The target is a bacterial dTDP-D-glucose 4,6-dehydratase.

Target sequence: MNPVDDSREGIAGMLVKKAEEAFVFECAENSRPFYLPKDGSLKLQFFYIEDLCKIIERIIEKKIPQHIINVGNEECLSALDWVKLCYDVAKSPLKIKNVRDNIEQRKYFPFYDYEYKLDVTIQKELLPETTSMKEGLVKSYEWYKNNKDAVTRKNFIAYIDEEFAE

Starting minibinder: QLAQLFVRPGSIPLEGVDVTSEEDVDEVLRSAARALFRASGDDDEEDIEEAAEMFEEILRRRGVDLYEVRRRRLR

This is the structural model for those sequences.
């Protein structure tokens, strides 16, 4: 894991770090092209914060025999589909630039180039339904629109403007 | 208002504890918070406590009284 962005954030920055869609919403609202690693096929797994809280409630209510529980949406989506969905929610025409150069992708993109997907079988027994990506992103965009001053700007934009110069 | 946001997937250690006290509840909240910060390497206890308080507030707004659950276990 590359902790550069994480290590620079204080208490308020934790919320901004977890809201990676805010970076995409900023790009969408400013009609920026989104710089996507390679063909954007990298699969991403997310989890809505209120669903995490529901799991916490279930853990407290019940005896859970497992020593560990994985949490996350069972459904993953590609980086391309995630960006498309964010632009759609923000009602902005999609603009994509595929980055084919051998550039460290964390400089311009909020995720590493490796995939993993946690097995959420135990979670599903406790909470069979989670918030869909579309539903969660609609709510997140509404929050973002009203709370832009609370969002810490990511260094990705500065890097993109300096190095990709479009 | 609390942020409406997505987090990354994580693994919450439970240690097999039967939640019967306020301290047990607080430990579950902190364990969930630590799961969010593991990849970042953030072990700042203030960040962990803030996230745990955020979870508590979200549950409170949904009508959940975590301490009432603990009292029921004493029966």
């Amino acid at each position: 894991m590359n902790p550069v962005d994480d290590s620079r954030e204080g208490i308020a920055g934790m919320l901004v770090k977890k809201a990676e869609e805010a970076f995409v919403f900023e790009c969408a609202e400013n009609s920026r092209p989104f710089y996507l690693p390679k063909d954007g096929s990298l699969k991403l797994q997310f989890f809505y914060i209120e669903d995490l809280c529901k799991i916490i409630e279930r853990i407290i209510e019940k005896k859970i025999p497992q020593h560990i529980i994985n949490v996350g949406n069972e459904e993953c989506l590609s980086a391309l589909d995630w960006v498309k969905l964010c632009y759609d929610v923000a009602k902005s025409p999609l603009k994509i630039k595929n980055v084919r150069d051998n550039i460290e992708q964390r400089k311009y993109f909020p995720f590493y180039d490796y995939e993993y997907k946690l097995d959420v079988t135990i979670q599903k027994e406790l909470l069979p339904e989670t918030t869909s990506m579309k539903e969660g992103l609609v709510k997140s965009y509404e929050w973002y629109k009203n709370n832009k001053d609370a969002v810490t700007r990511k260094n990705f934009i500065a890097y993109i403007d300096e190095e990709f110069a479009e | 208002q609390l942020a409406q946001l997505f987090v990354r997937p994580g693994s919450i250690p439970l240690e097999g504890v039967d939640v019967t006290s306020e301290e047990d509840v607080d430990e579950v909240l902190r364990s969930a918070a630590r799961a969010l910060f593991r990849a970042s390497g953030d072990d700042d206890e203030e960040d962990i406590e803030e996230a745990a308080e955020m979870f508590e507030e979200i549950l409170r707004r949904r009508g959940v009284d975590l301490y009432e659950v603990r009292r029921r276990r004493l029966r």

All structures and binding outcomes described here come from computation, and none has been measured.

Round 1 combines A3S and L36G, and the design ranks far worse than the start. In the binder's N-terminal loop, Ala3 rests against target Trp143, whereas serine only grazes the target's Ala19 and Glu21. Leu36, in the first helix, meets target Leu52, a contact that glycine cannot supply. Both changes remove nonpolar contact, and glycine also tends to destabilize helices, so either could be responsible. The starting design remains the running best.

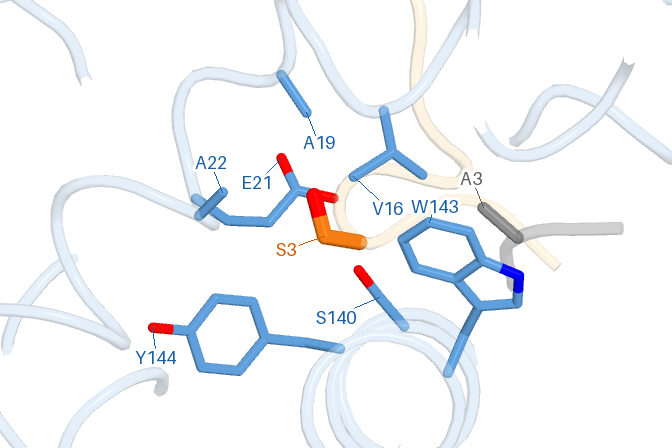
A3S near target Ala19, Glu21 and Trp143, with the old binder overlaid on the new pose, the old side chain in gray, the new one in orange and target residues in blue. Only one of the repeated predictions is pictured each time, with dashes for its possible hydrogen bonds; the text goes by what most predictions agree on, which may be fewer bonds.

Round 2 pairs Q4S with G10W, which is predicted to weaken binding greatly. Serine preserves what Gln4 does in the loop: hydrogen bonds to the target's Tyr48 and Ser140, and contact with its Trp143. Trp10, in the binder's strand, keeps glycine's backbone hydrogen bond to target Val71 but finds no partner for its large ring. That bulk may be awkward to accommodate, although the pairing leaves the cause open. Neither change is kept.

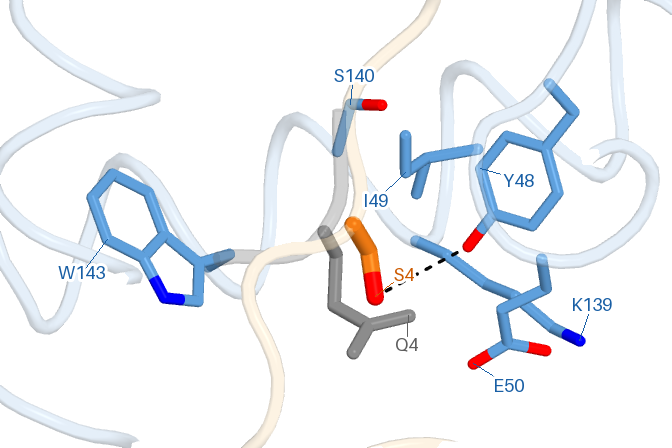
Q4S among target Tyr48, Ser140 and Trp143.

In round 3, L29V alone ranks far worse. Leu29 extends from the first helix to target Ile56, which the shorter valine hardly reaches, and the binder's neighboring Val28 loses touch with target Ile59. This hydrophobic stretch of target helix seems to need leucine's length, and valine's branching near the backbone is also less suited to a helix. Leu29 stays.

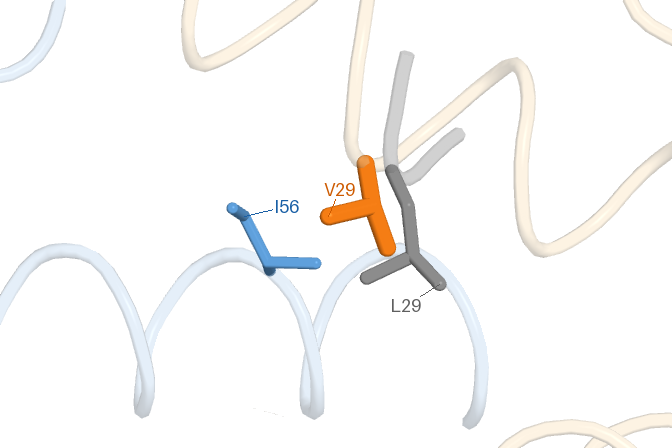
L29V beside target Ile56.

Round 4 introduces L5F, and the change is predicted to be deleterious. Leu5 lies among the target's Leu15, Ala19 and Ile49 and forms a backbone hydrogen bond with the last of these. Phenylalanine retains all of this and adds target Val16. Farther away, the salt bridge from binder Asp18 to target Lys63 disappears. The local contacts do not explain the decline, and the running best is unchanged.

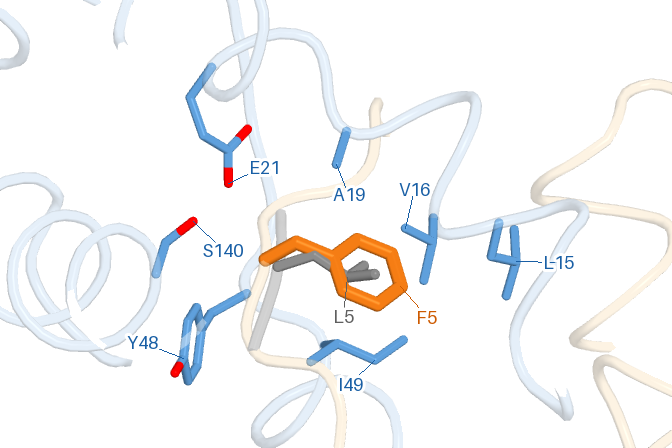
L5F with target Leu15, Val16, Ala19 and Ile49.

Round 5 makes S11Y, which is predicted to diminish binding sharply. Ser11, in the binder's strand, touches target Ile68 and hydrogen-bonds to target Asn70. Tyrosine leans against both but forms no such bond, and the adjacent binder Ile12 loses contact with target Val71. A small hydroxyl-bearing side chain probably fits this strand pairing better than a ring whose hydroxyl lies far from the backbone. The change is dropped.

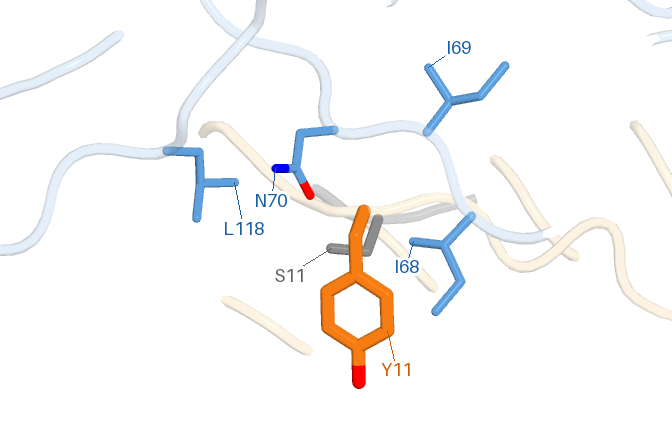
S11Y next to target Ile68 and Asn70.

With R62A in round 6, the design ranks better. Arg62, in the second helix, lies against target Lys54, placing like charges close together. Alanine makes no lasting contact with the target, so the gain plausibly comes from relieving repulsion. The R62A design becomes the running best.

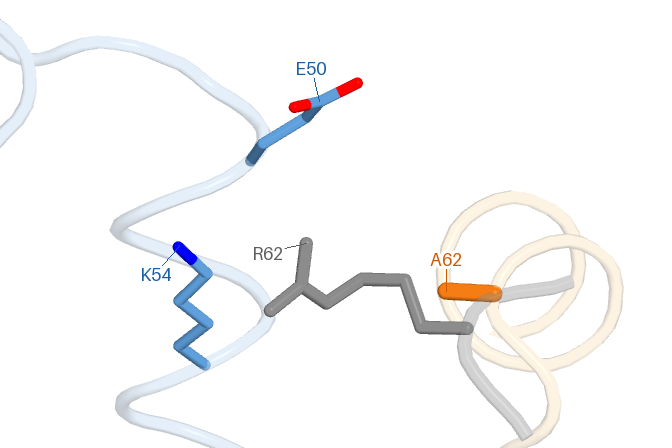
R62A near target Glu50 and Lys54.

Round 7 applies F55L and L59F together, and the pair is predicted to be highly damaging. From the second helix, Phe55 spans the target's Leu15, Ile49, Leu52, Cys53 and Ile56, while leucine in its place holds only Ile49 and Leu52. Phe59 keeps the contact that Leu59 has with target Cys53 and adds Ile56. Moving the ring one turn along the helix apparently fails to replace its broad coverage of this hydrophobic patch, though the separate effects are unknown. Both changes are discarded.

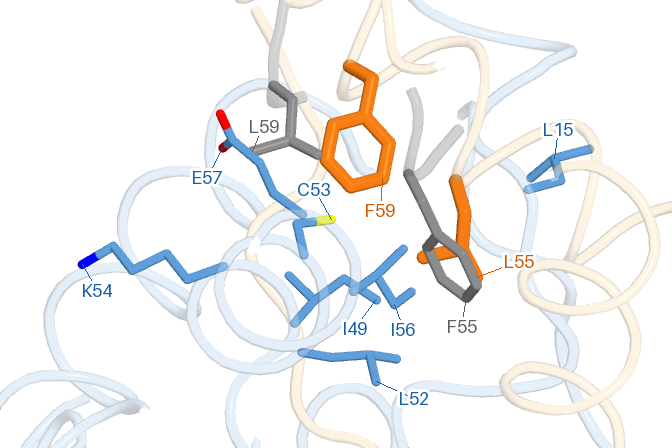
F55L and L59F facing target Leu15, Ile49, Leu52, Cys53 and Ile56.

Round 8 brings together Q4S and L5F, and they are predicted to strengthen binding. In the running best, Gln4 hydrogen-bonds to the target's Tyr48, Glu50 and Ser140. Serine gives up Glu50, keeps the others and gains a bond to the backbone of target Lys139. Phe5 retains leucine's contacts with the target's Val16 and Ala19 and now reaches Leu15 and Trp143, trading away side-chain contact with Ile49 while preserving the backbone bond to it.

L5F ranked worse alone, and Q4S appeared in an unfavorable pair, so context matters. A smaller neighbor may let the ring settle against target Trp143, but Ala62 is also new since those rounds, and no single change can take the credit. Ser4 and Phe5 join Ala62 in the running best.

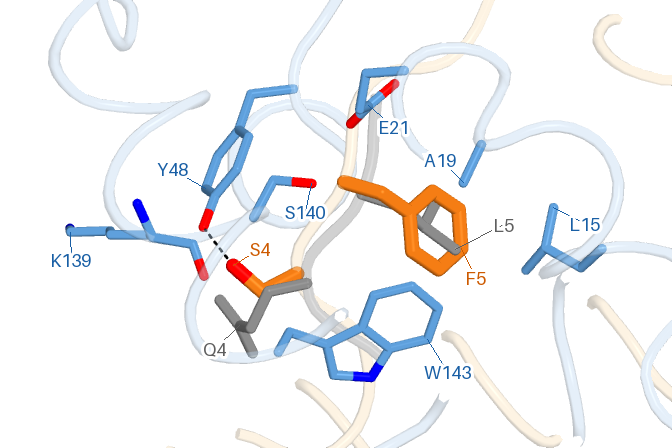
Q4S and L5F among target Leu15, Ala19, Tyr48, Lys139, Ser140 and Trp143.

The changes in round 9 are E57A and L59M, both in the second helix, and the result ranks worse. Neither glutamate nor alanine at binder position 57 engages the target consistently. Met59 keeps leucine's contact with target Cys53 and extends to the target's own Glu57, while binder Val19 loses target Ile60. Flexible methionine may fit less snugly than leucine, but the contacts give no clear cause. The pair is not carried forward.

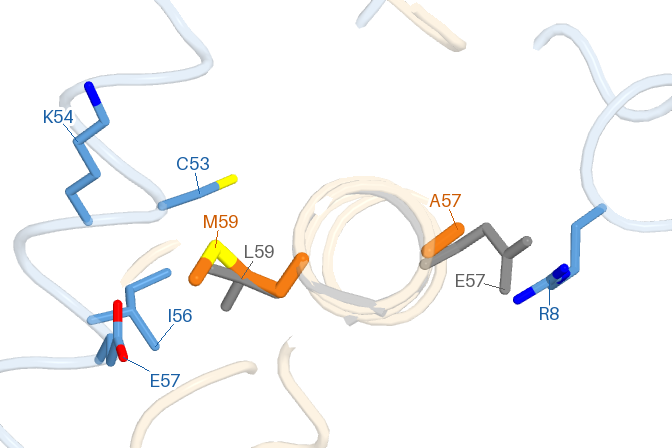
E57A and L59M near target Cys53, Ile56 and Glu57.

Round 10 combines P9A and G10L, with a predicted effect that is neutral. Pro9, just before the binder's strand, sits against the target's Gln45, Tyr116 and Leu118. Alanine still touches Gln45 and Leu118 and makes backbone hydrogen bonds with Gln45 and Tyr116. Leu10 keeps the backbone bond to target Val71 and adds side-chain contact with it, but binder Ile12 loses its own contact there. Gains and losses may cancel, and the running best retains Pro9 and Gly10.

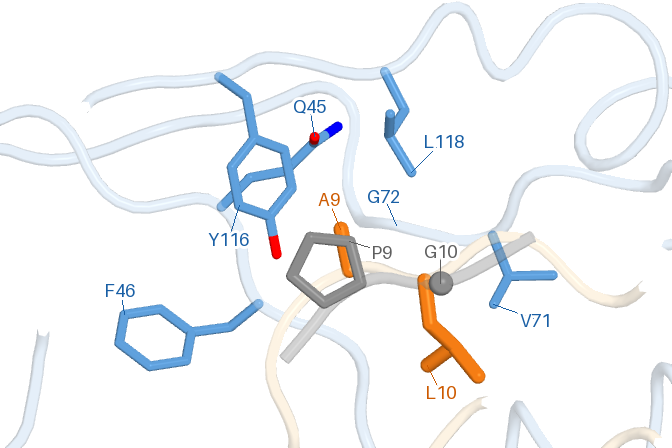
P9A and G10L with target Gln45, Val71, Tyr116 and Leu118.

In round 11, S11T is predicted to be tolerated, ranking about level with the running best. Threonine maintains serine's hydrogen bond to target Asn70 and adds contact with target Ile68. Unlike tyrosine, it holds its hydroxyl close to the backbone, which probably explains why it can stand in for serine. With no clear advantage, it is not adopted.

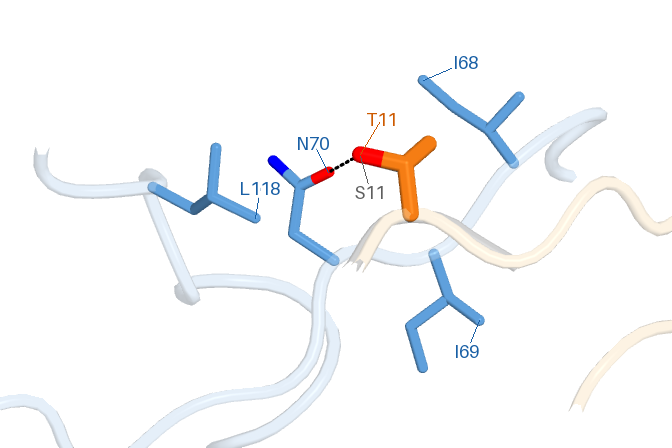
S11T beside target Ile68 and Asn70.

Round 12 makes F5H and P9Q, and the design ranks about the same. Like phenylalanine, His5 touches the target's Leu15, Ala19 and Trp143 and keeps the backbone bond to Ile49, though it exchanges Val16 for Lys18. Gln9 preserves proline's contacts and adds hydrogen bonds to the backbone of target Gln45 and Tyr116. This suggests that a compact ring can serve at position 5 and that proline is replaceable, although one change could be offsetting the other. The running best stands.

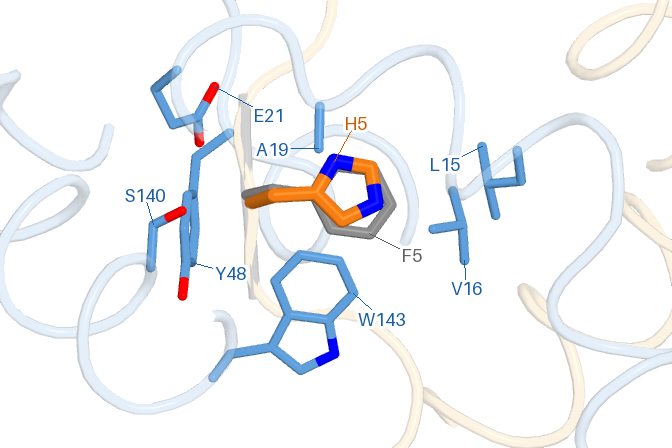
F5H among target Leu15, Ala19 and Trp143.

D47E, the change in round 13, is predicted to weaken binding. Aspartate and glutamate carry the same charge, and both touch target Met14 from the second helix. The extra length brings no new partner, while elsewhere binder Phe5 loses the target's Val16 and Trp143. A shift in how the binder sits is possible, but the local contact does not account for the outcome. Asp47 is retained.

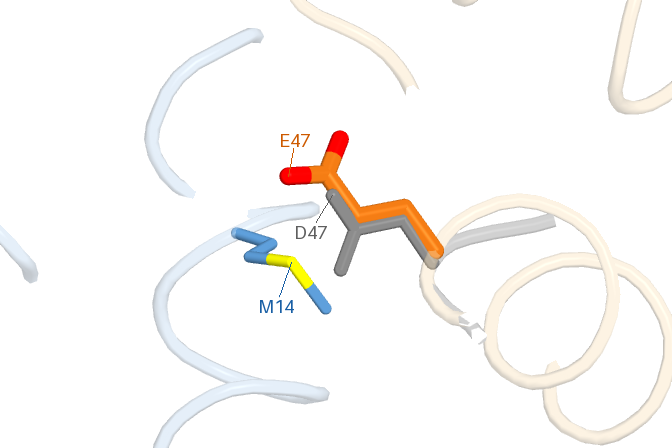
D47E next to target Met14.

Round 14 introduces G16S, which ranks worse. Gly16, in the loop after the binder's strand, makes a backbone hydrogen bond to target His67. Serine has no persistent target contact, although binder Leu14 picks up another backbone bond to His67. Glycine can adopt backbone angles that other residues find costly, and this loop may rely on that freedom. The running best keeps Gly16.

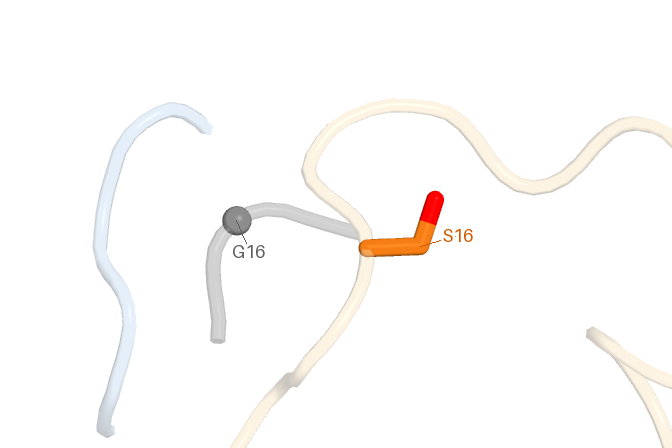
G16S, with the old binder overlaid on the new pose and no target residue near enough to be drawn.

Round 15 pairs V25H with R70H, and predicted binding diminishes greatly. Val25 in the first helix rests on target Ile60, as does the histidine replacing it. Arg70 in the third helix only brushes Ile60, and His70 has no regular target partner. Binder Phe5 again loses the target's Val16 and Trp143. A polar ring may suit the nonpolar Ile60 less well than valine does, but the round cannot separate the changes, and neither is kept.

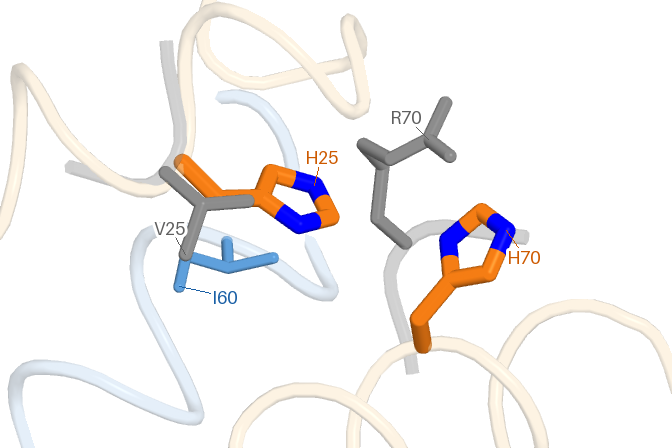
V25H and R70H around target Ile60.

In round 16, F5Y is predicted to be strongly deleterious. Tyrosine keeps phenylalanine's contacts with the target's Leu15, Val16 and Ala19 and the backbone bond to Ile49. It gains a hydrogen bond to the backbone of target Leu15 but loses Trp143, and binder Ser40 no longer bonds to target Lys18. Since the smaller, polar histidine was tolerated alongside P9Q, polarity alone is an unlikely cause. More plausibly, the protruding hydroxyl repositions the ring. Phe5 stays.

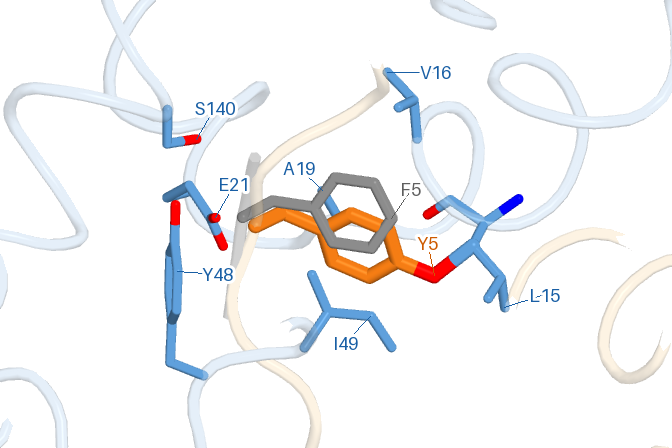
F5Y with target Leu15, Val16, Ala19 and Ile49.

Round 17 combines S11T and L59A, and the design ranks far worse. Thr11 again keeps the hydrogen bond to target Asn70 and touches target Ile68, whereas Ala59 loses leucine's contact with target Cys53. Because S11T alone was neutral in the same running best, L59A is the likely cause, perhaps by leaving a gap between the binder's second helix and the target. The pair is set aside.

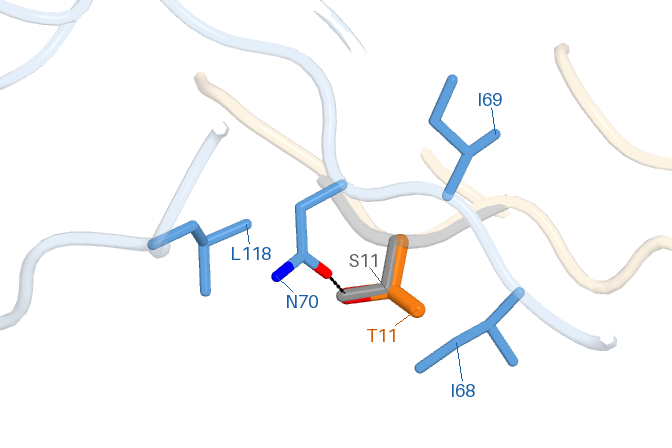
S11T against target Ile68 and Asn70.

The best design overall is the one from round 8, carrying Q4S, L5F and R62A. It ranks far better than the start, and its interface is predicted with confidence.

Final sequence: QLASFFVRPGSIPLEGVDVTSEEDVDEVLRSAARALFRASGDDDEEDIEEAAEMFEEILRRAGVDLYEVRRRRLR

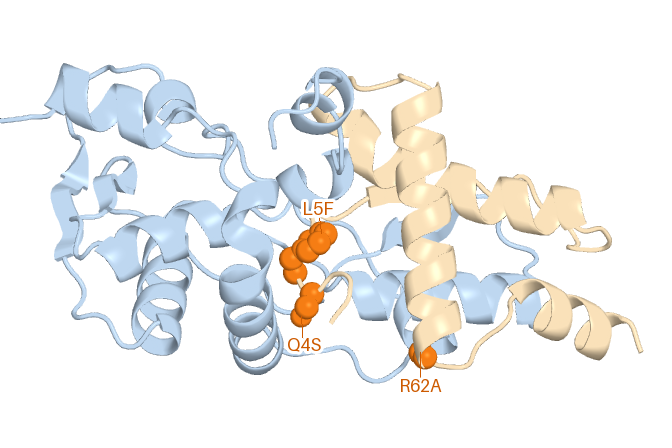
The whole final complex, with the target in pale blue, the binder in pale orange and side chains that differ from the start as orange spheres.

For this target, the predictions favor an extended binder segment held by backbone hydrogen bonds to the target's Phe47, Ile49, His67, Ile69 and Val71. Within it, they favor Ser4 together with Phe5, whose ring lies between the target's Leu15 and Trp143. Binder Phe6, never varied, makes broad contact around target Phe46, Tyr48 and Leu137. Binder position 11 suits serine or threonine, able to bond to target Asn70, and position 16 suits glycine, while positions 9 and 10 show some latitude.

On the binder's helices, the predictions favor nonpolar side chains long enough to cover the target's Leu52, Cys53, Ile56 and Ile60. Support is clearest for Leu29 and Leu59, and comes only from paired changes for Val25, Leu36 and Phe55. Alanine is preferred to arginine at binder position 62, next to target Lys54, and aspartate to glutamate at position 47. The changes to avoid are shortening the helical leucines, placing tyrosine at position 5 or 11 and, less certainly, placing tryptophan at position 10.